Engineer: The target is a CBS domain protein from Bacillota, possibly just one domain of it: MNLMTLLKPKGEIEYLHKEDTLRQGLERMRIYGYTALPVIDEDGCYAGSVNEGDFLWYMLTYHKCDMQELESFQIKEIIRKDWMPPVYVYATIDEMIERASNQNYVPVVDDRNVFIGIITRRDIINAFRRKQDQQTDQNEGIKIQTERIMHVV

The starting design is a 72-residue minibinder: GPSRRTRELMQRLHAELTVIWARAESGDPEMTPEEAARFQRLAARPAEEMSDDELEEAIRQAKALRRALSAR

Predicted complex (target, then binder):
Amino acid sequence: MNLMTLLKPKGEIEYLHKEDTLRQGLERMRIYGYTALPVIDEDGCYAGSVNEGDFLWYMLTYHKCDMQELESFQIKEIIRKDWMPPVYVYATIDEMIERASNQNYVPVVDDRNVFIGIITRRDIINAFRRKQDQQTDQNEGIKIQTERIMHVV
Amino acid sequence: GPSRRTRELMQRLHAELTVIWARAESGDPEMTPEEAARFQRLAARPAEEMSDDELEEAIRQAKALRRALSAR
């Protein structure tokens, strides 16, 4: 299985920039209804991810809730560095699956940390389901266990 | 240096071409000669020498090529 067929390139997804204001970030999160988005820097390198809770926690902790303050502070203020670690675009399928077991999407980077896109857990699960259905015509006894493992979160 | 919008377009083109190249190296599927020529034309021109309109067109062409490979 070539997981590169599952990669959603940067131009097909939403992401934030480190230099975006908190208001811009909140607006984009609202538009897409997702709980998390990747963040890139001005060079296009992966800088981390943020979720809705990061905005909420920041605003509650520092009382920065009015529109003027949301325009004055940037996404870089709320990035969690150790959350949603990326994989290399040539990573093995096992490395990508291992990462997807711990996060809803896997950011993908090149050898200079330039953000290429994402692979989602949902797309990995669907790809294994399709492959398992093809193999089920030949190997009916193992299908159920694979789907249970891949369907987690 | 280029504007933020121009850098964004260059980065989007880079991402599309990187995906196509990574698939080509795996051979899944192997590119036809026509597909390889399309990729070569897209990859040969330095993005730094392209206008925003040229970058947008190159992105459209790269997406079309990537999707054609995915359909096989």

How does it sit?

Analyst: Every structure and change in binding here is predicted, not measured. Binder helix 1 runs from target H17 and D20, past I116 and V89, to M4 and Y90. From helix 3, binder R66 and R67 reach target E12.

Engineer: Is Q to E at position 11 likely to strengthen binding?

Analyst: No, it is predicted to weaken it. Binder Q11, in helix 1, hydrogen-bonds to target K10 and lies against G44. Glutamate gives no reliable pose, so contacts cannot explain the loss, though nearby target E42 and D43 might repel another acid.

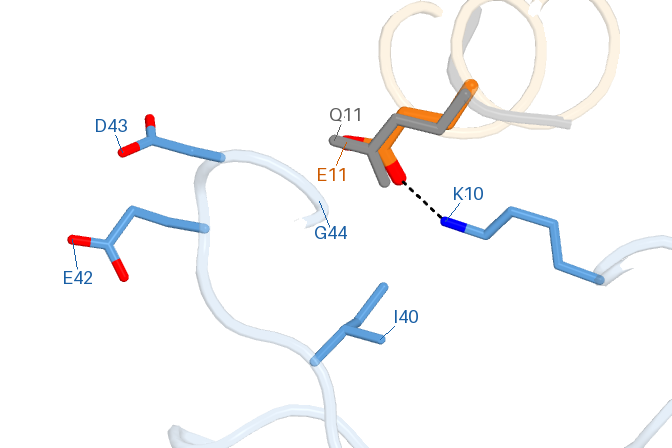
Q to E at position 11, with the old side chain gray, the new one orange, and target residues including K10 and G44 blue. Throughout, dashed lines are the polar contacts of just the one model drawn; only those that persist from model to model count as bonds in the text.

Engineer: Should I prioritize A to N at position 15?

Analyst: No, expected binding falls. Binder A15, midway along helix 1, rests on target I116. With asparagine the binder's placement is uncertain; a larger, polar group may suit that hydrophobic spot poorly.

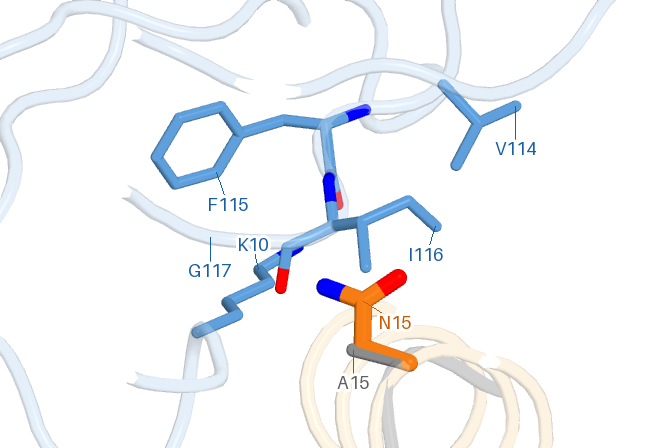
A to N at position 15, laid onto the earlier pose, with target V114 and I116.

Engineer: Does R to M at position 23 make a stronger binder?

Analyst: Yes, it is modelled as stronger and becomes the current lead. Both side chains pack from helix 1 against target M4 and T5, while binder D28 loses its contact with target N2. Methionine plausibly supplies the packing without holding a charge beside hydrophobic M4.

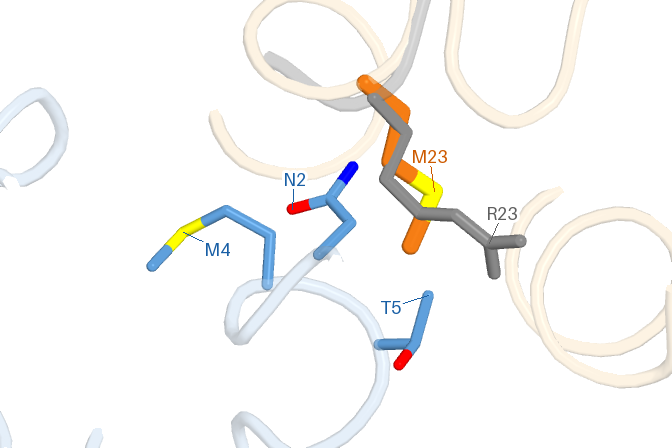
R to M at position 23, with target N2, M4 and T5.

Engineer: Does R to K at position 67 count as a gain in binding?

Analyst: No, it is predicted to be neutral, so arginine stays. Either residue forms the salt bridge to target E12, suggesting that a positive charge suffices here. Binder R7 also gains packing against target E42, without evident benefit.

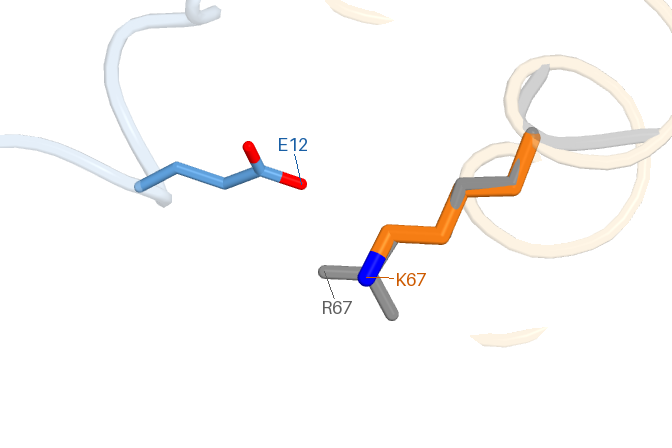
R to K at position 67, with target E12.

Engineer: Is R to K at position 66 likely to help?

Analyst: No, computed binding is far weaker. Binder R66 both lies against target P9 and forms a salt bridge with E12. Lysine keeps the charge but yields no dependable pose, so arginine's reach and flat guanidinium group may matter.

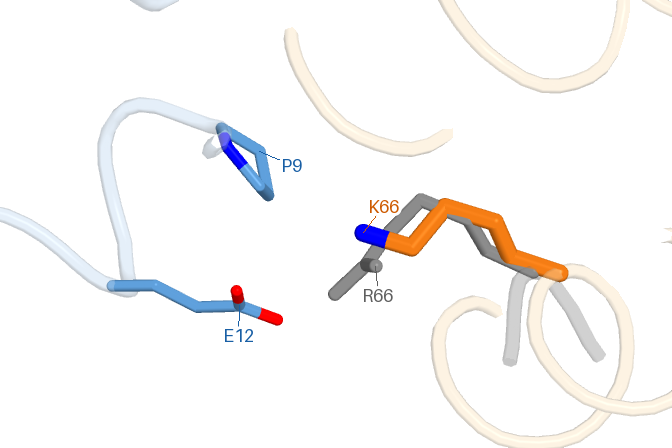
R to K at position 66, with target P9 and E12.

Engineer: Would you prioritize R to M at position 66?

Analyst: No, predicted binding drops. The binder adopts a different pose, with methionine against target V89 and I116 instead of P9 and E12. Losing the salt bridge may remove an anchor for the original arrangement.

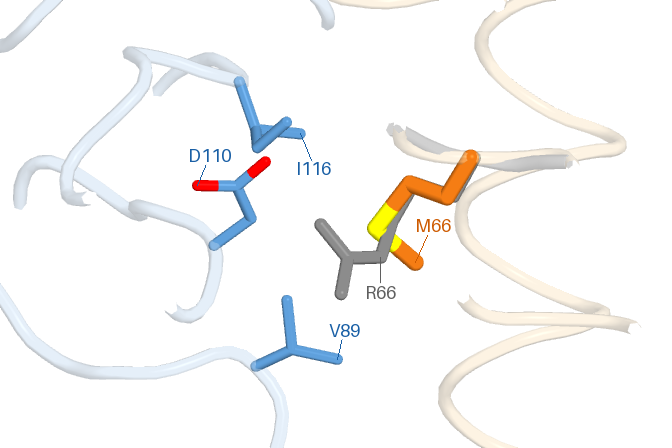
R to M at position 66, the old binder laid onto the new pose, with target V89 and I116.

Engineer: Is the candidate with A to L at position 15 a stronger binder?

Analyst: No, it is expected to be weaker. The pose changes, and leucine meets target A100, S101, R121 and I125 rather than I116. Since asparagine also loses, I infer that the original site has room only for a small residue.

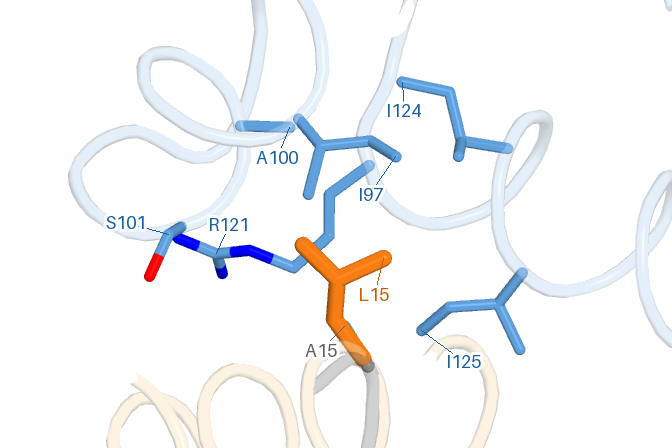
A to L at position 15, the old binder laid onto the new pose, with target A100, S101, R121 and I125.

Engineer: Does E to L at position 25 gain binding?

Analyst: No, it loses binding in the prediction. Both residues pack from helix 1 against target Y90, and binder D28 regains contact with target N2, so the contacts offer no clear cause. Glutamate's ability to accept a hydrogen bond from tyrosine may be useful.

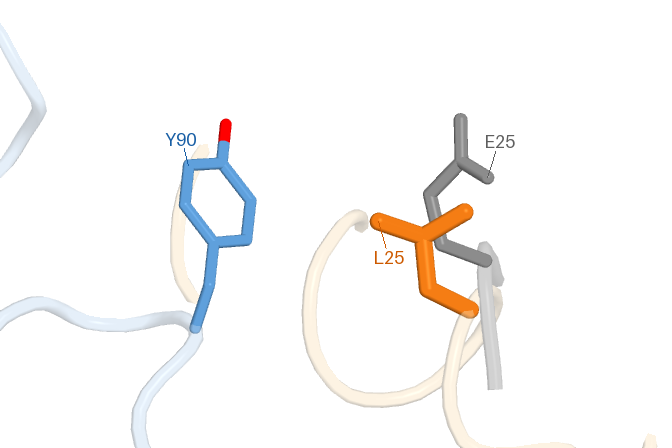
E to L at position 25, with target Y90.

Engineer: Is W to R at position 21 likely to strengthen binding?

Analyst: Yes, the predicted gain is large, and R21 joins M23 in the current lead. Both side chains, on helix 1, only graze target Y90. However, binder E25 now hydrogen-bonds to Y90, and binder D28 settles against target N2. The benefit may be indirect, as arginine's own contacts don't explain it.

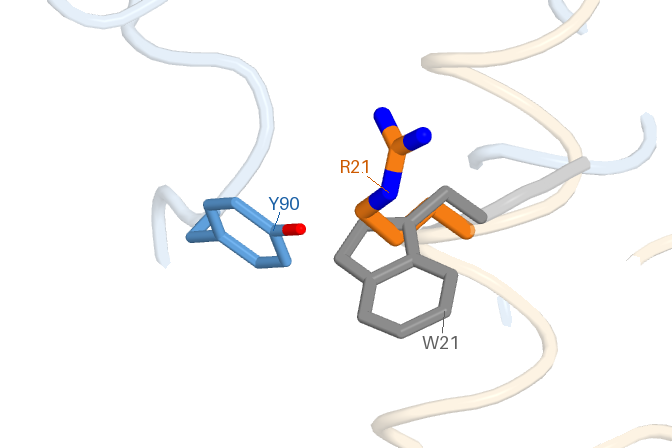
W to R at position 21, with target Y90.

Engineer: Should I prioritize S to Q at position 70?

Analyst: Yes, modelled binding rises, and the current lead takes this replacement too. Serine, in helix 3, touches target T5. Glutamine keeps that contact and hydrogen-bonds to the backbone of target M4, T5 and L7, while binder M23 packs against M4. The longer amide side chain seems to span a gap that serine cannot.

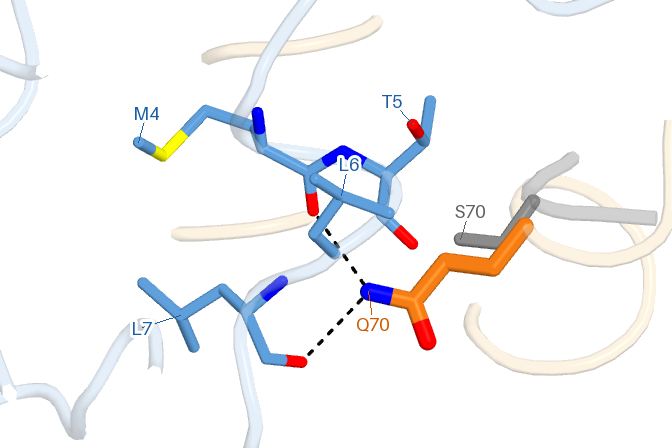
S to Q at position 70, with target M4, T5 and L7.

Engineer: Does A to Q at position 22 give a stronger binder?

Analyst: No, it is predicted to bind about as well, so alanine stays. Binder A22, in helix 1, contacts target M4 and Y90. Glutamine adds target V89 and a hydrogen bond to N2, whose backbone also gains a bond from binder D28. But binder M23 loses target M4, perhaps cancelling those gains.

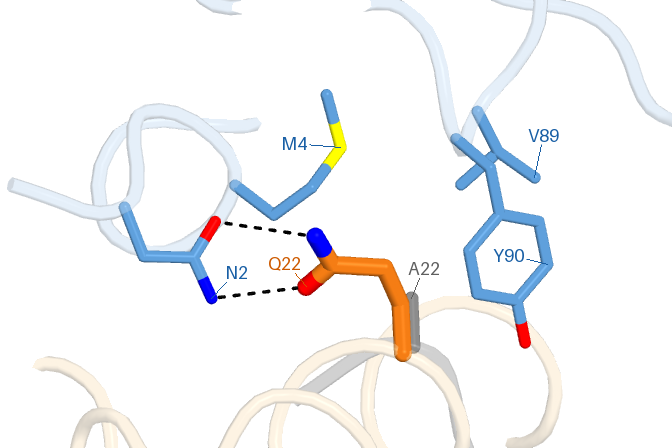
A to Q at position 22, with target N2, M4, V89 and Y90.

Engineer: Is R to W at position 66 a gain-of-binding replacement?

Analyst: No, the computed loss is large. Tryptophan lies against target P9 and E12 but cannot form the salt bridge. Binder V19 gains contact with target P9, while binder Q70 loses its bond to target M4's backbone. Together, the replacements here suggest that both arginine's charge and its shape count.

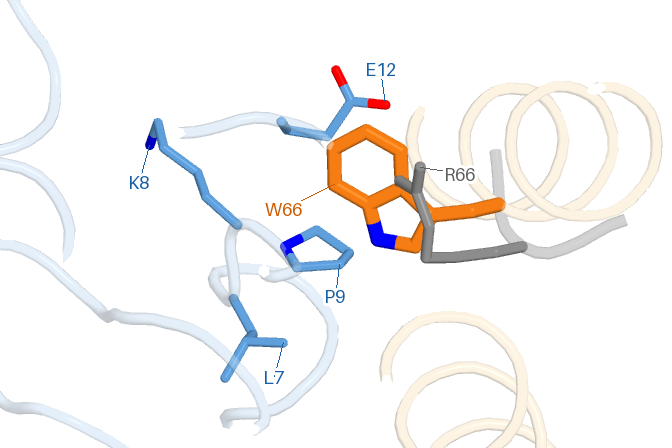
R to W at position 66, with target P9 and E12.

Engineer: Is Q to R at position 11 likely to improve binding?

Analyst: No, the prediction is weaker binding. Arginine trades the hydrogen bond to target K10 for bonds to the backbone of E42 and D43. Despite some new contacts elsewhere, binder R4 loses its bond to target H17, and binder H14 leaves target V114. With glutamate also losing, a neutral amide appears to fit better than either charge.

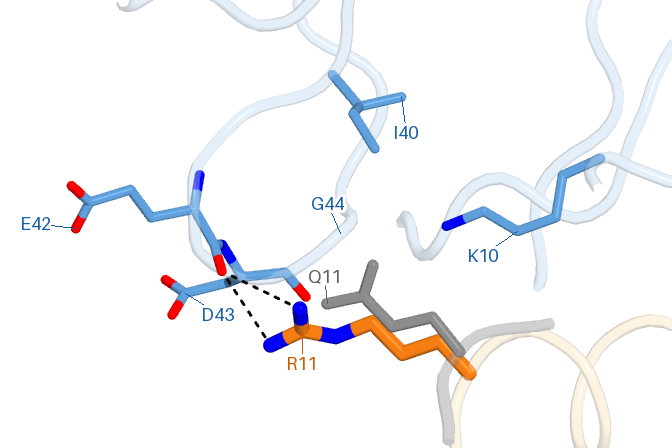
Q to R at position 11, with target K10, E42, D43 and G44.

Engineer: Does H to R at position 14 deserve priority?

Analyst: No, expected binding declines. Binder H14, in helix 1, hydrogen-bonds to target D110 and rests against V114. Arginine keeps V114 and forms a salt bridge with D110, but approaches target R112, where repulsion may outweigh the new attraction.

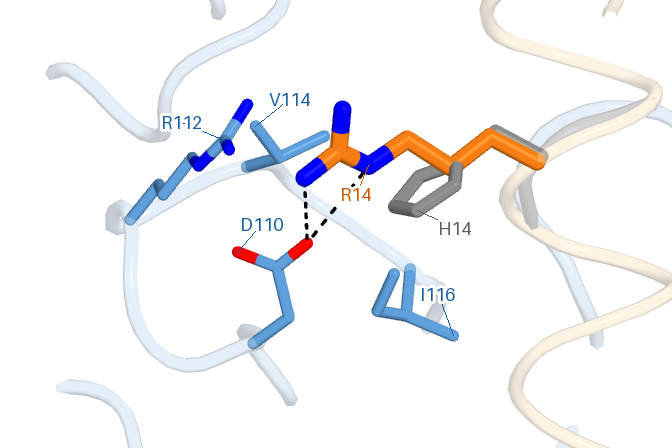
H to R at position 14, with target D110, R112 and V114.

Engineer: Is the candidate with D to Q at position 28 stronger?

Analyst: No, modelled binding is similar, and aspartate stays. This binder loop residue bonds to target N2 through its own backbone either way. Glutamine adds bonds to the backbone of target M1 and N2 but gives up packing on N2, and binder R4 loses its bond to target H17. It looks like an even trade.

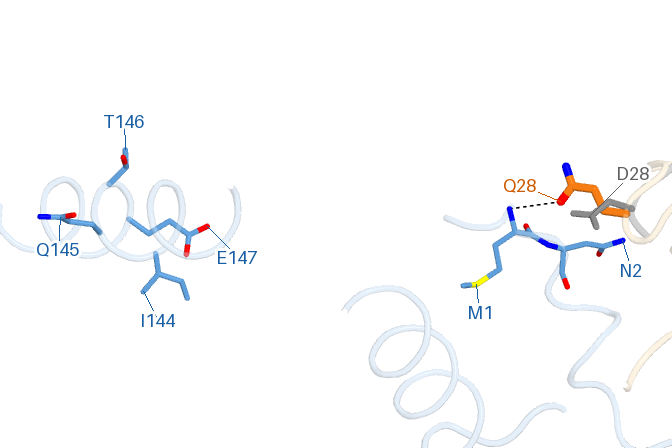
D to Q at position 28, with target M1 and N2.

Engineer: Should R to N at position 4 be considered a gain?

Analyst: No, predicted binding is about unchanged, so the current lead stands. Binder R4, early in helix 1, has a hydrogen bond to target H17 and a salt bridge to D20. Asparagine makes no lasting contact, but a new salt bridge between binder E8 and target K10 may compensate.

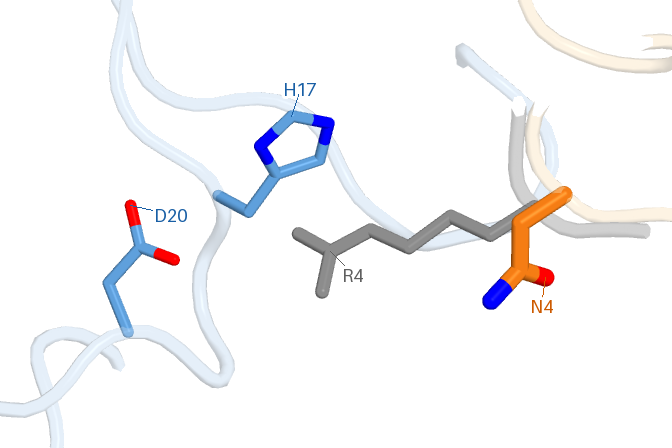
R to N at position 4, with target H17 and D20.

Engineer: Which candidate ranks best overall?

Analyst: The one combining R to M at position 23, W to R at position 21 and S to Q at position 70. It has a confidently modelled interface and is predicted to bind far better than the start: GPSRRTRELMQRLHAELTVIRAMAESGDPEMTPEEAARFQRLAARPAEEMSDDELEEAIRQAKALRRALQAR

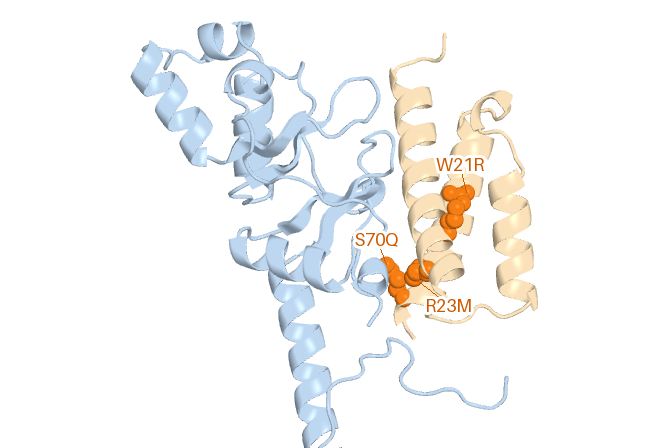
The whole final complex, with the target pale blue, the binder pale orange and side chains that differ from the start as orange spheres.

Engineer: What does this target want from a binder?

Analyst: The predictions favor a helix 1 that fits closely against the target's hydrophobic patches, with small A15 on target I116, binder T18 and V19 alongside, and uncharged M23 on target M4 and T5. Around these, they favor polar Q11, H14 and E25 for hydrogen bonds to target K10, D110 and Y90, and arginine over tryptophan at position 21. On helix 3, they favor arginine specifically at 66, either arginine or lysine at 67, and glutamine at 70 to reach the target's backbone.

Binder positions 4, 22 and 28 tolerate the replacements tried. The predictions argue against enlarging position 15, putting a charge at 11, placing leucine at 25, bringing arginine at 14 near target R112, or giving up binder R66.